The target was shikimate dehydrogenase, an NADP-dependent enzyme of the pathway that leads to aromatic amino acids.

Target sequence: MITGKTRLIAHLGFPTESFRAPMIYNPYFARHGIDAVVVPMGCKAEDYPDFLRLVFRLSNIHGALVTMPHKVTTMALLDEASTTARVAGSCNAIRLAPDGRLIGDMFDGEGFVRGALRKGVVLDGARALVVGAGGVGSAIAASLAAAGLRELAVHDFHAPTAEALAARLRQHYPALAVTTGSNDPDGFDVVVNATPLGMSEGDLLPMDVSRIAASTFVGEVVMKHEITPFLAAARDRGCRFQVGTDMLFEQIPAYLEFFGFRSATAEELREVAELS

The starting design was a 93-residue minibinder: MESADFFKDVVEDHLPEFDAEEFEDEFEDYSYDYMENEFDEESDDFSDAFDFVFDEFSDEYGIDKDSENLLEINYAFFFLFFDLFFEFFYFNK

Folding the sequences together gives this model.
């Protein structure tokens, strides 16, 4: 039950009809006696800068989740952004510092990293390839870099996109070997499909799967009921792999921690999502 | 962000009258109208939404379906659409 003591988390985006996060967070809060609620708040881009400034002046706003179309424009409105958000060029979570500064972060890629670590992948000193340097690919690359990689290859079918991400990675991680221009998975410990390839029947594969070693960990952002052709190929080669839903549920504990709540397991969150 | 740059580069090569600022404003409003009026969360998926939005874009900009450039524009738009609606489709079963 919502009362005047309930802490509000603003879920900022547009449109709101399809927001799924409230359907996970709010049952989770209720189940665990946490007096907080995620509230969808639809705001068009033209009003967003003013709205964001005002919403954090409310006494009962505990934080914000930010989704499309505001993740990039939020970056200019923050007083402070994490290294991950700066490398990704986007922000999906905001909190107030004790001194009133707006602090932003990006947790899309943290779900990938946490999921991989839970499956036994050693990321410190690893070589990773990320195919797709758009919004979610940049977030994954940023979180992988933060995990202590020796080498990170980023690829995009639009070469300038990959080059821009590589420049941000080199700026923030000068000791990290960053390369572009190839989607060849040979020799990598981790490979990621961060493109929409696999969402539609007949899509090309994001890389030559015949060059993926059995020891390589394989992941993707594509979420479907059936296993994708990319992950099916990885499975058939004996690779450990991570599906798109693993990434999704593994990131939510990071948001809870960022907002100062007790953390959850991905398992607990999946149970709550299935009941809704 | 970077997918919008990809799309812009592709579209400027093929649609010289394209206005990126006007597109961004209209795309947001159009997406809102689609999600309220046309999208059926129970029966539609990512591909259905993409096909609908791309068809409306193609009609607005007069892109001939027999154009040899259609595939490149479609592909760039696919990546743009994915970046914009990624989180919306994460929980679809």
């Amino acid at each position: 039950m919502i009362t005047g003591k309930t802490r509000l988390i603003a879920h900022l985006g547009f449109p709101t009809e399809s927001f799924r996060a409230p359907m996970i967070y709010n049952p989770y809060f209720a189940r665990h006696g946490i007096d907080a609620v995620v509230v969808p708040m639809g705001c068009k881009a033209e009003d967003y800068p003013d709205f964001l400034r005002l919403v954090f002046r409310l006494s009962n706003i505990h934080g914000a989740l930010v989704t499309m179309p505001h993740k990039v424009t939020t970056m200019a409105l923050l007083d402070e952004a994490s290294t991950t958000a700066r490398v990704a060029g986007s922000c999906n979570a905001i909190r107030l510092a004790p001194d009133g500064r707006l602090i932003g972060d990006m947790f899309d890629g943290e779900g990938f990293v946490r999921g991989a670590l839970r499956k036994g992948v050693v990321l410190d000193g690893a070589r990773a390839l990320v195919v797709g340097a758009g919004g979610v690919g940049s977030a994954i690359a940023a979180s992988l870099a933060a995990a202590g990689l020796r080498e990170l290859a980023v690829h995009d079918f639009h070469a300038p996109t990959a080059e821009a991400l590589a420049a941000r990675l080199r700026q923030h991680y000068p000791a990290l070997a960053v390369t572009t221009g190839s989607n060849d998975p040979d020799g990598f410990d981790v490979v990621v499909n961060a493109t929409p390839l696999g969402m539609s029947e007949g899509d090309l594969l994001p890389m030559d799967v015949s060059r993926i070693a059995a020891s390589t960990f394989v992941g993707e952002v594509v979420m479907k009921h059936e296993i994708t052709p990319f992950l099916a190929a990885a499975r058939d080669r004996g690779c450990r792999f991570q599906v798109g839903t693993d990434m999704l549920f593994e990131q939510i504990p990071a948001y809870l921690e960022f907002f100062g709540f007790r953390s959850a397991t991905a398992e607990e969150l999946r149970e709550v999502a299935e009941l809704s | 962000m970077e997918s919008a740059d990809f799309f812009k580069d592709v579209v400027e090569d093929h649609l010289p009258e394209f206005d990126a600022e006007e597109f961004e404003d209209e795309f947001e409003d159009y997406s809102y109208d689609y999600m309220e009026n046309e999208f059926d969360e129970e029966s539609d998926d990512f591909s259905d939404a993409f096909d609908f939005v791309f068809d409306e874009f193609s009609d607005e900009y007069g892109i001939d379906k027999d154009s040899e450039n259609l595939l490149e524009i479609n592909y760039a738009f696919f990546f743009l659409f994915f970046d914009l609606f990624f989180e919306f489709f994460y929980f679809n079963k």

The site on the target spanned loops, helices and strands, mixing nonpolar residues such as Pro196, Met223 and Leu248 with charged ones such as Arg20, Lys71 and Asp156. All structures and outcomes were computed, and none was confirmed by experiment. Each candidate was made from, and compared with, the best design so far, called the parent.

## Candidate 1

Introduced into the starting binder, E28D, F86M and Y90F were a neutral change for predicted binding. They shortened an acid in helix 2 and removed a ring and a hydroxyl from helix 4. Neither design could be placed reliably on the target, and the parent was kept.

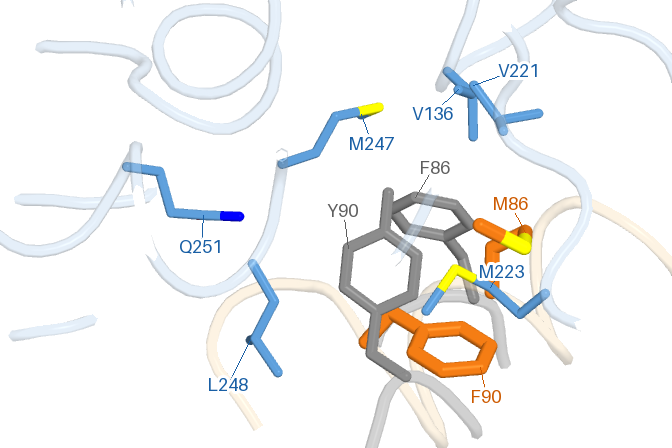
Y90F and F86M near target Val221, Met223 and Leu248, with old side chains gray, new ones orange and target residues blue. Dashes in these pictures mark polar contacts in a single prediction; only those that persist from model to model count as bonds in the text.

## Candidate 2

When E2S, Y90F and K93R were applied, modelled binding weakened. The binder lost an N-terminal acid and a helix 4 hydroxyl, while its last side chain stayed positive. Its placement remained uncertain, so contacts offered no explanation.

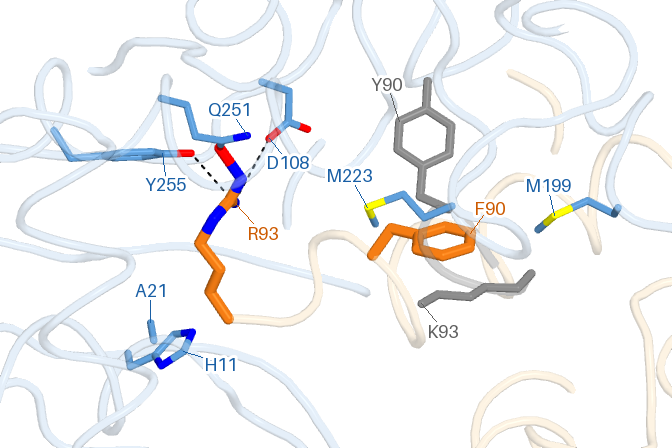
K93R and Y90F near target His11, Met223 and Gln251, with the old binder overlaid on the new pose.

## Candidate 3

The variant with F6G, S47M and E87Q showed a loss in predicted affinity. Glycine tends to loosen helices and may have done so in helix 1, but there was no dependable complex against which to check that idea.

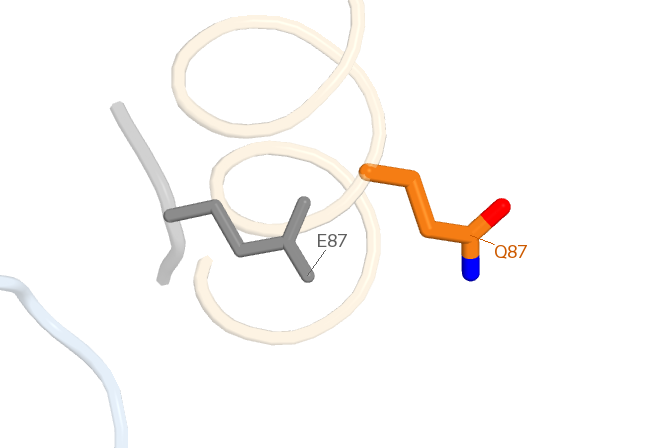
E87Q, with the old binder overlaid on the new pose and no target residue near enough to draw.

## Candidate 4

Introduced together, L84F, F91Y and K93Y were a setback for predicted binding. Making the binder's C-terminal region more aromatic in this way did not settle it on the target.

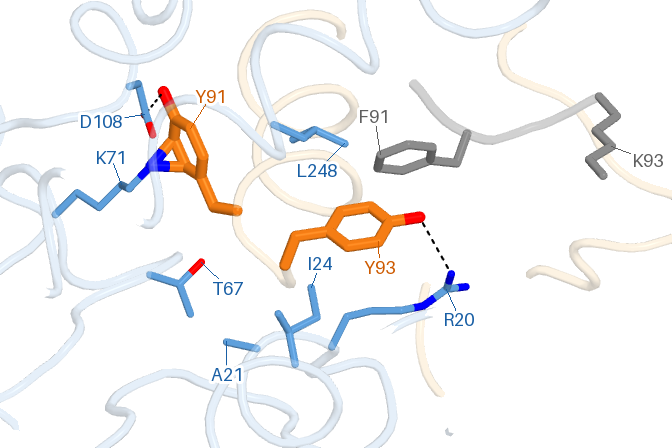
F91Y and K93Y near target Arg20, Lys71 and Asp108, with the old binder overlaid on the new pose.

## Candidate 5

When E41K and F91D were applied, computed binding weakened. One reversed a loop charge, and the other traded a ring for a carboxylate in an already very acidic binder. No trustworthy binding mode emerged to show which mattered.

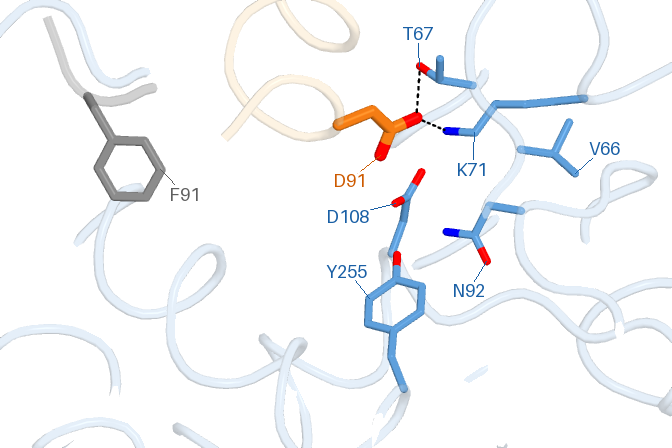
F91D near target Thr67, Lys71 and Asp108, with the old binder overlaid on the new pose.

## Candidate 6

The variant with F6L, E28D and F88A lost predicted affinity. All three helical side chains became smaller, possibly removing useful nonpolar surface, though docking was still unresolved. The starting design remained the parent.

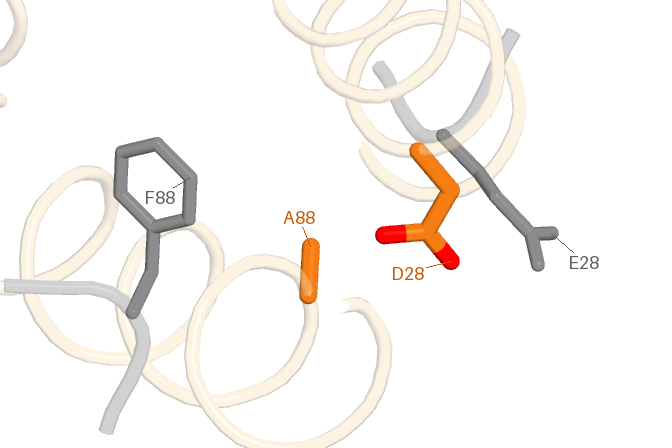
F88A and E28D, with the old binder overlaid on the new pose and no target residue within drawing range.

## Candidate 7

Introduced into this binder, F78M and K93F were a large improvement for predicted binding. A well-defined complex appeared for the first time. Binder Met78 in helix 4 rested against target Pro196, and the terminal Phe93 grazed target Ile24 and Leu248.

A phenyl ring plausibly suited those nonpolar neighbours better than a charged lysine, although its contact was light and neither substitution was tested alone. Both were carried forward.

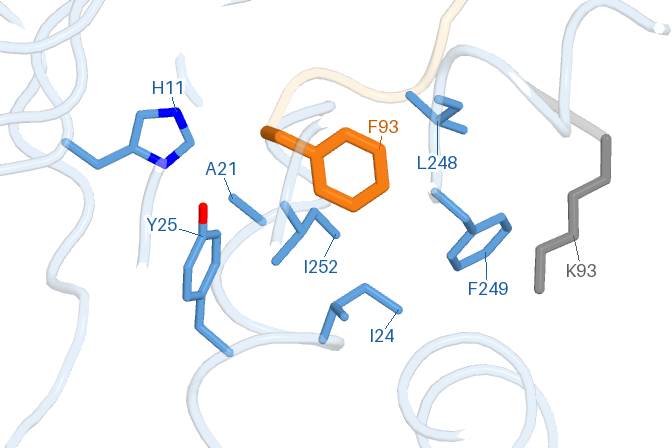
K93F near target Ile24, Leu248 and Ile252, with the old binder overlaid on the new pose.

## Candidate 8

When F82I and F93V were applied, modelled binding weakened sharply. In the parent, Phe82 had lain against target Val136, Thr195, Pro196 and Met199, while Phe93 had just reached target Ile24 and Leu248. The candidate no longer docked reliably, perhaps because the shorter, branched side chains could not cover what the rings had.

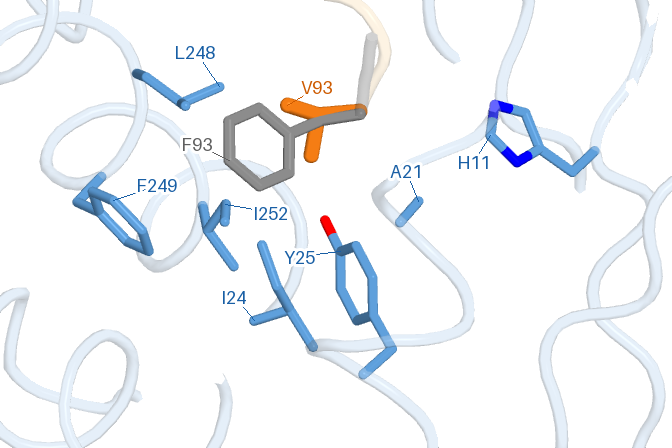
F93V near target Ala21, Ile24 and Leu248.

## Candidate 9

The variant with M78F, E87W and F93Y suffered a large loss in predicted affinity. Binder Glu87 had formed a salt bridge with target Lys71 and a hydrogen bond to target Thr67, despite sitting near the like charge of target Asp108. Tryptophan removed that charge and added bulk, a plausible reason why the placement became uncertain again. Replacing Met78 beside target Pro196, or adding a hydroxyl near target Ile24 and Leu248, may also have contributed.

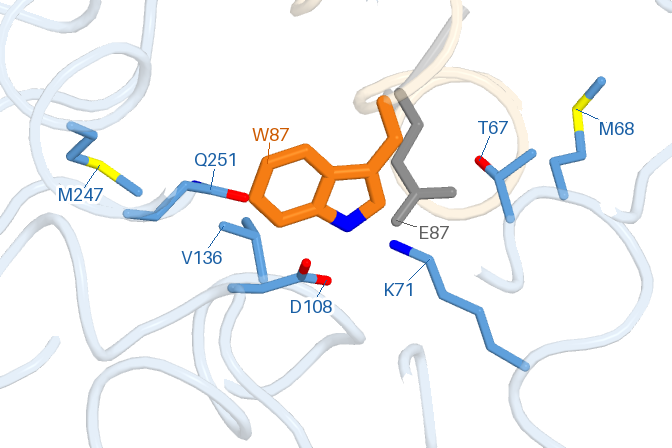
E87W near target Thr67, Lys71 and Asp108.

## Candidate 10

Introduced together, S3N, E28K and Y90F improved predicted binding. Binder Tyr90 had touched target Met223, whereas Phe90 also reached Met247 and Leu248, suggesting that this nonpolar patch preferred a ring without a hydroxyl. Binder Asn3 only brushed the target, and Lys28 made no lasting contact. Elsewhere, binder Phe46 gained packing against target Pro196, while binder Asp45 lost a salt bridge to target Lys224.

Candidates 1 and 2 had included Y90F without a gain, so any benefit probably depended on the rest of the sequence. This candidate became the parent.

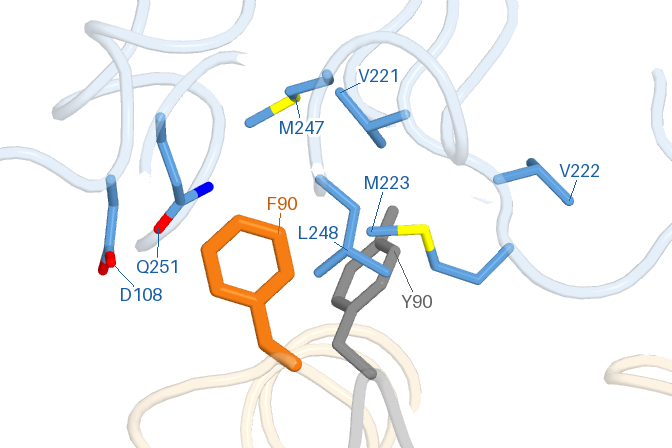
Y90F near target Met223, Met247 and Leu248.

## Candidate 11

When F82W and F93D were applied, computed binding weakened. Binder Trp82 kept the old ring's contacts, added target Met199 and hydrogen-bonded to the backbone of target Ala194. Binder Phe93 had leaned on target Arg20, but Asp93 only skimmed target His11 and Ala21 and formed no salt bridge with the arginine. Losing the terminal ring may have outweighed the new contacts, or the tryptophan may itself have fitted poorly.

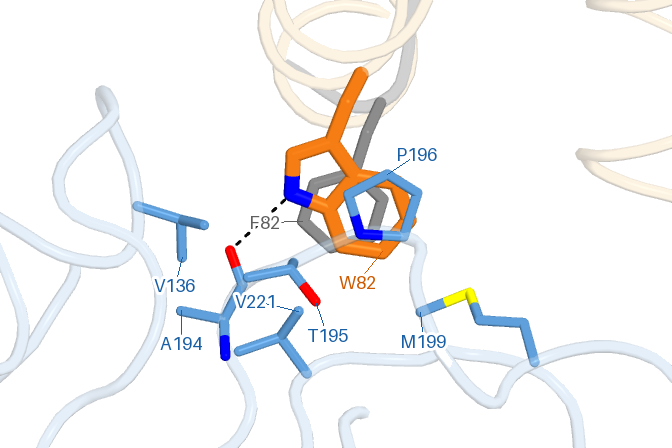
F82W near target Ala194, Pro196 and Met199.

## Candidate 12

The variant with F6W and F86M gained predicted affinity. Binder Phe6 had met target His158, and the broader Trp6 covered Phe157 as well. Nearby, binder Ala4 settled against target Pro160 and Thr161. Binder Met86 kept target Val221 but gave up Val136, and binder Glu41 lost its salt bridge to target Arg20.

The added packing around helix 1 seemed the likelier source of the gain, although the substitutions were not separated. Both entered the parent.

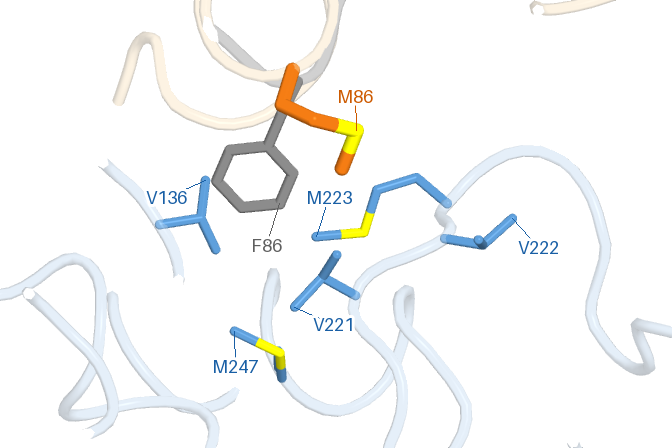
F86M near target Val136, Val221 and Met223.

## Candidate 13

Introduced into this binder, W6F, E41K and N92G were a setback for predicted binding. With Phe6 restored, the contact with target Phe157 disappeared, as did the packing of binder Ala4. Binder Asn92 had hydrogen-bonded through its backbone to target His11 and through its side chain to the backbone of target Ser18. Flexible Gly92 kept neither bond. Binder Lys41 also lost the faint contact that Glu41 had made with target Arg20. Any of these losses could have mattered.

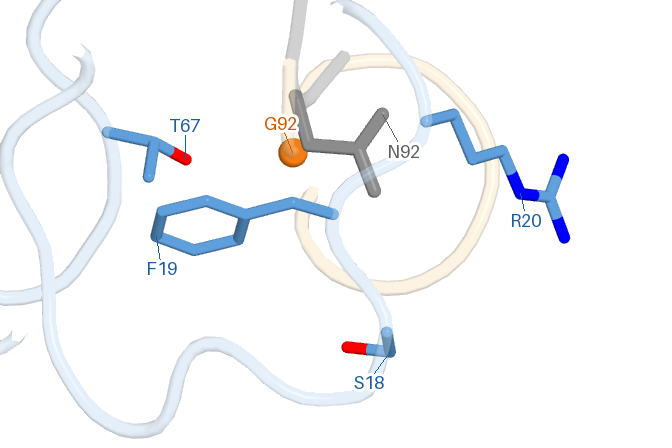
N92G near target Ser18, Phe19, Arg20 and Thr67.

## Candidate 14

When D45N, F79H and E87D were applied, modelled binding strengthened. Binder Phe79 had lain against target Phe157, Thr195, Pro196 and Leu197. His79 kept Phe157, gave up the others, touched target Thr161 and hydrogen-bonded to target Asp156, which a phenyl ring could not do.

The shorter binder Asp87 preserved the salt bridge to target Lys71, stayed near target Asp108 and lost contact with target Met68. Binder Asn45 sat more firmly against target Ser200, which gained a backbone hydrogen bond with binder Ser47. Better polar pairing may have outweighed the lost packing, including that of binder Met78 against target Pro196. All three substitutions were carried forward.

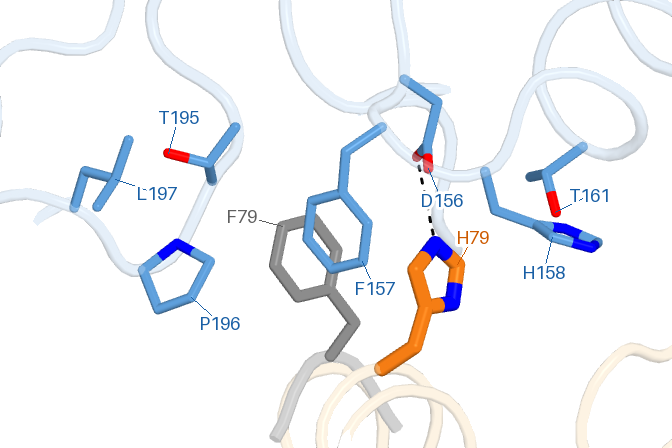
F79H near target Asp156, Phe157 and Thr161.

## Candidate 15

The variant with W6H and F82W showed a large loss in predicted affinity. Binder His6 hydrogen-bonded to target His158 but no longer covered Phe157, while binder Trp82 exchanged target Ala194 for Val221. The hydrogen bonds from binder His79 to target Asp156 and from binder Ser47 to target Ser200 were lost. The bulkier residue 82 may have displaced its neighbours, though the smaller ring at position 6 could have shared the blame.

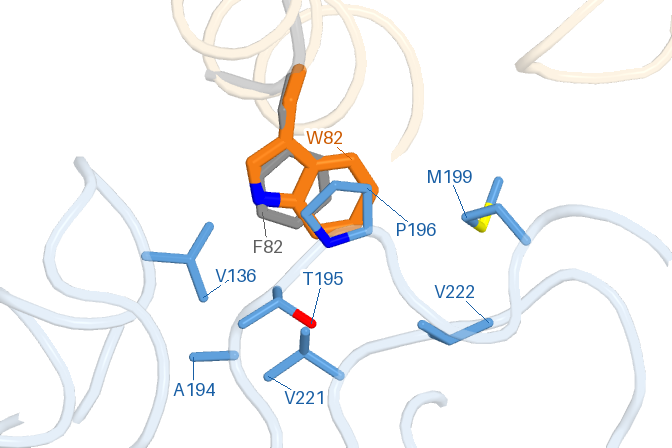
F82W near target Thr195, Pro196, Met199 and Val221.

## Candidate 16

Introduced together, E2W and A4V left predicted binding about the same. Binder Trp2 kept the backbone hydrogen bond to target Arg168 and added packing there and at Ala167. Binder Val4 reached beyond target Pro160 to Thr161 and Ala164, while binder His79 lost its contact with Thr161. The contacts did not explain why the extra packing brought no gain, and the parent was kept.

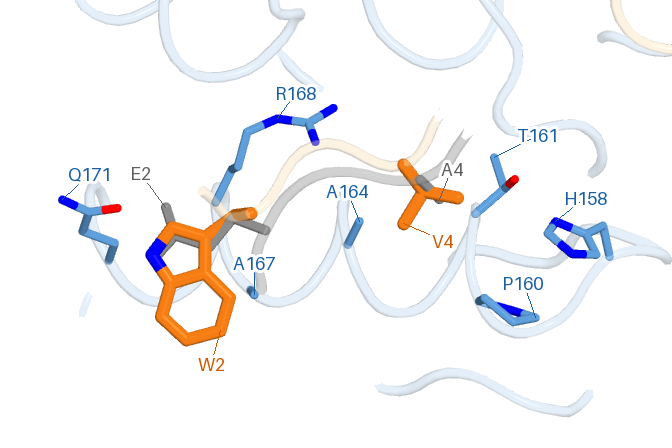
E2W and A4V near target Pro160, Ala164 and Arg168.

## Final design

Candidate 14 was the best overall, with a confidently modelled interface and far better predicted binding than the start. It carried S3N, F6W, E28K, D45N, F78M, F79H, F86M, E87D, Y90F and K93F.

Final sequence: MENADWFKDVVEDHLPEFDAEEFEDEFKDYSYDYMENEFDEESDNFSDAFDFVFDEFSDEYGIDKDSENLLEINYAFMHLFFDLFMDFFFFNF

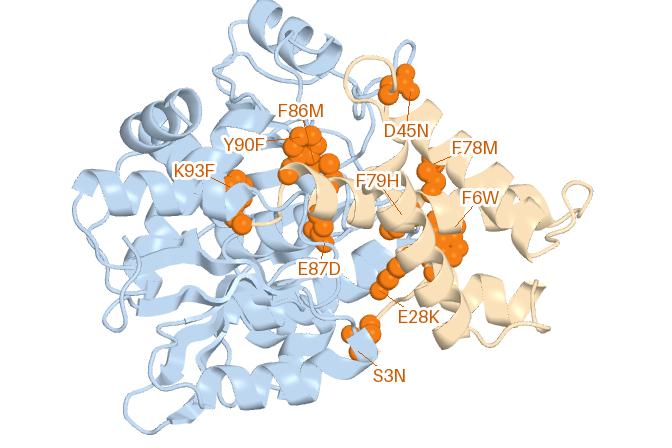
The whole final complex, with the target pale blue, the binder pale orange and side chains that differ from the start as orange spheres.

Helix 4 and the C-terminal tail carried most of the interface. Because substitutions came in groups, the preferences at single positions remained inferences. The predictions favored nonpolar binder side chains along this stretch: Phe82 against target Ala194 to Pro196, Met86 and Phe90 around target Met223, and Phe93 against target Ile24, Leu248 and Ile252. Binder Phe91 and Asn92 supplied further packing and hydrogen bonds.

Elsewhere, they favored a broad aromatic at binder position 6 over target Phe157 and His158, a hydrogen-bonding ring at 79 for target Asp156, an acid at 87 for target Lys71, and small neutral polar residues at 45 and 47 beside target Ser200. They disfavored designs with isoleucine or tryptophan at 82, valine, aspartate or tyrosine at 93, tryptophan at 87, glycine at 92, or a smaller side chain at 6.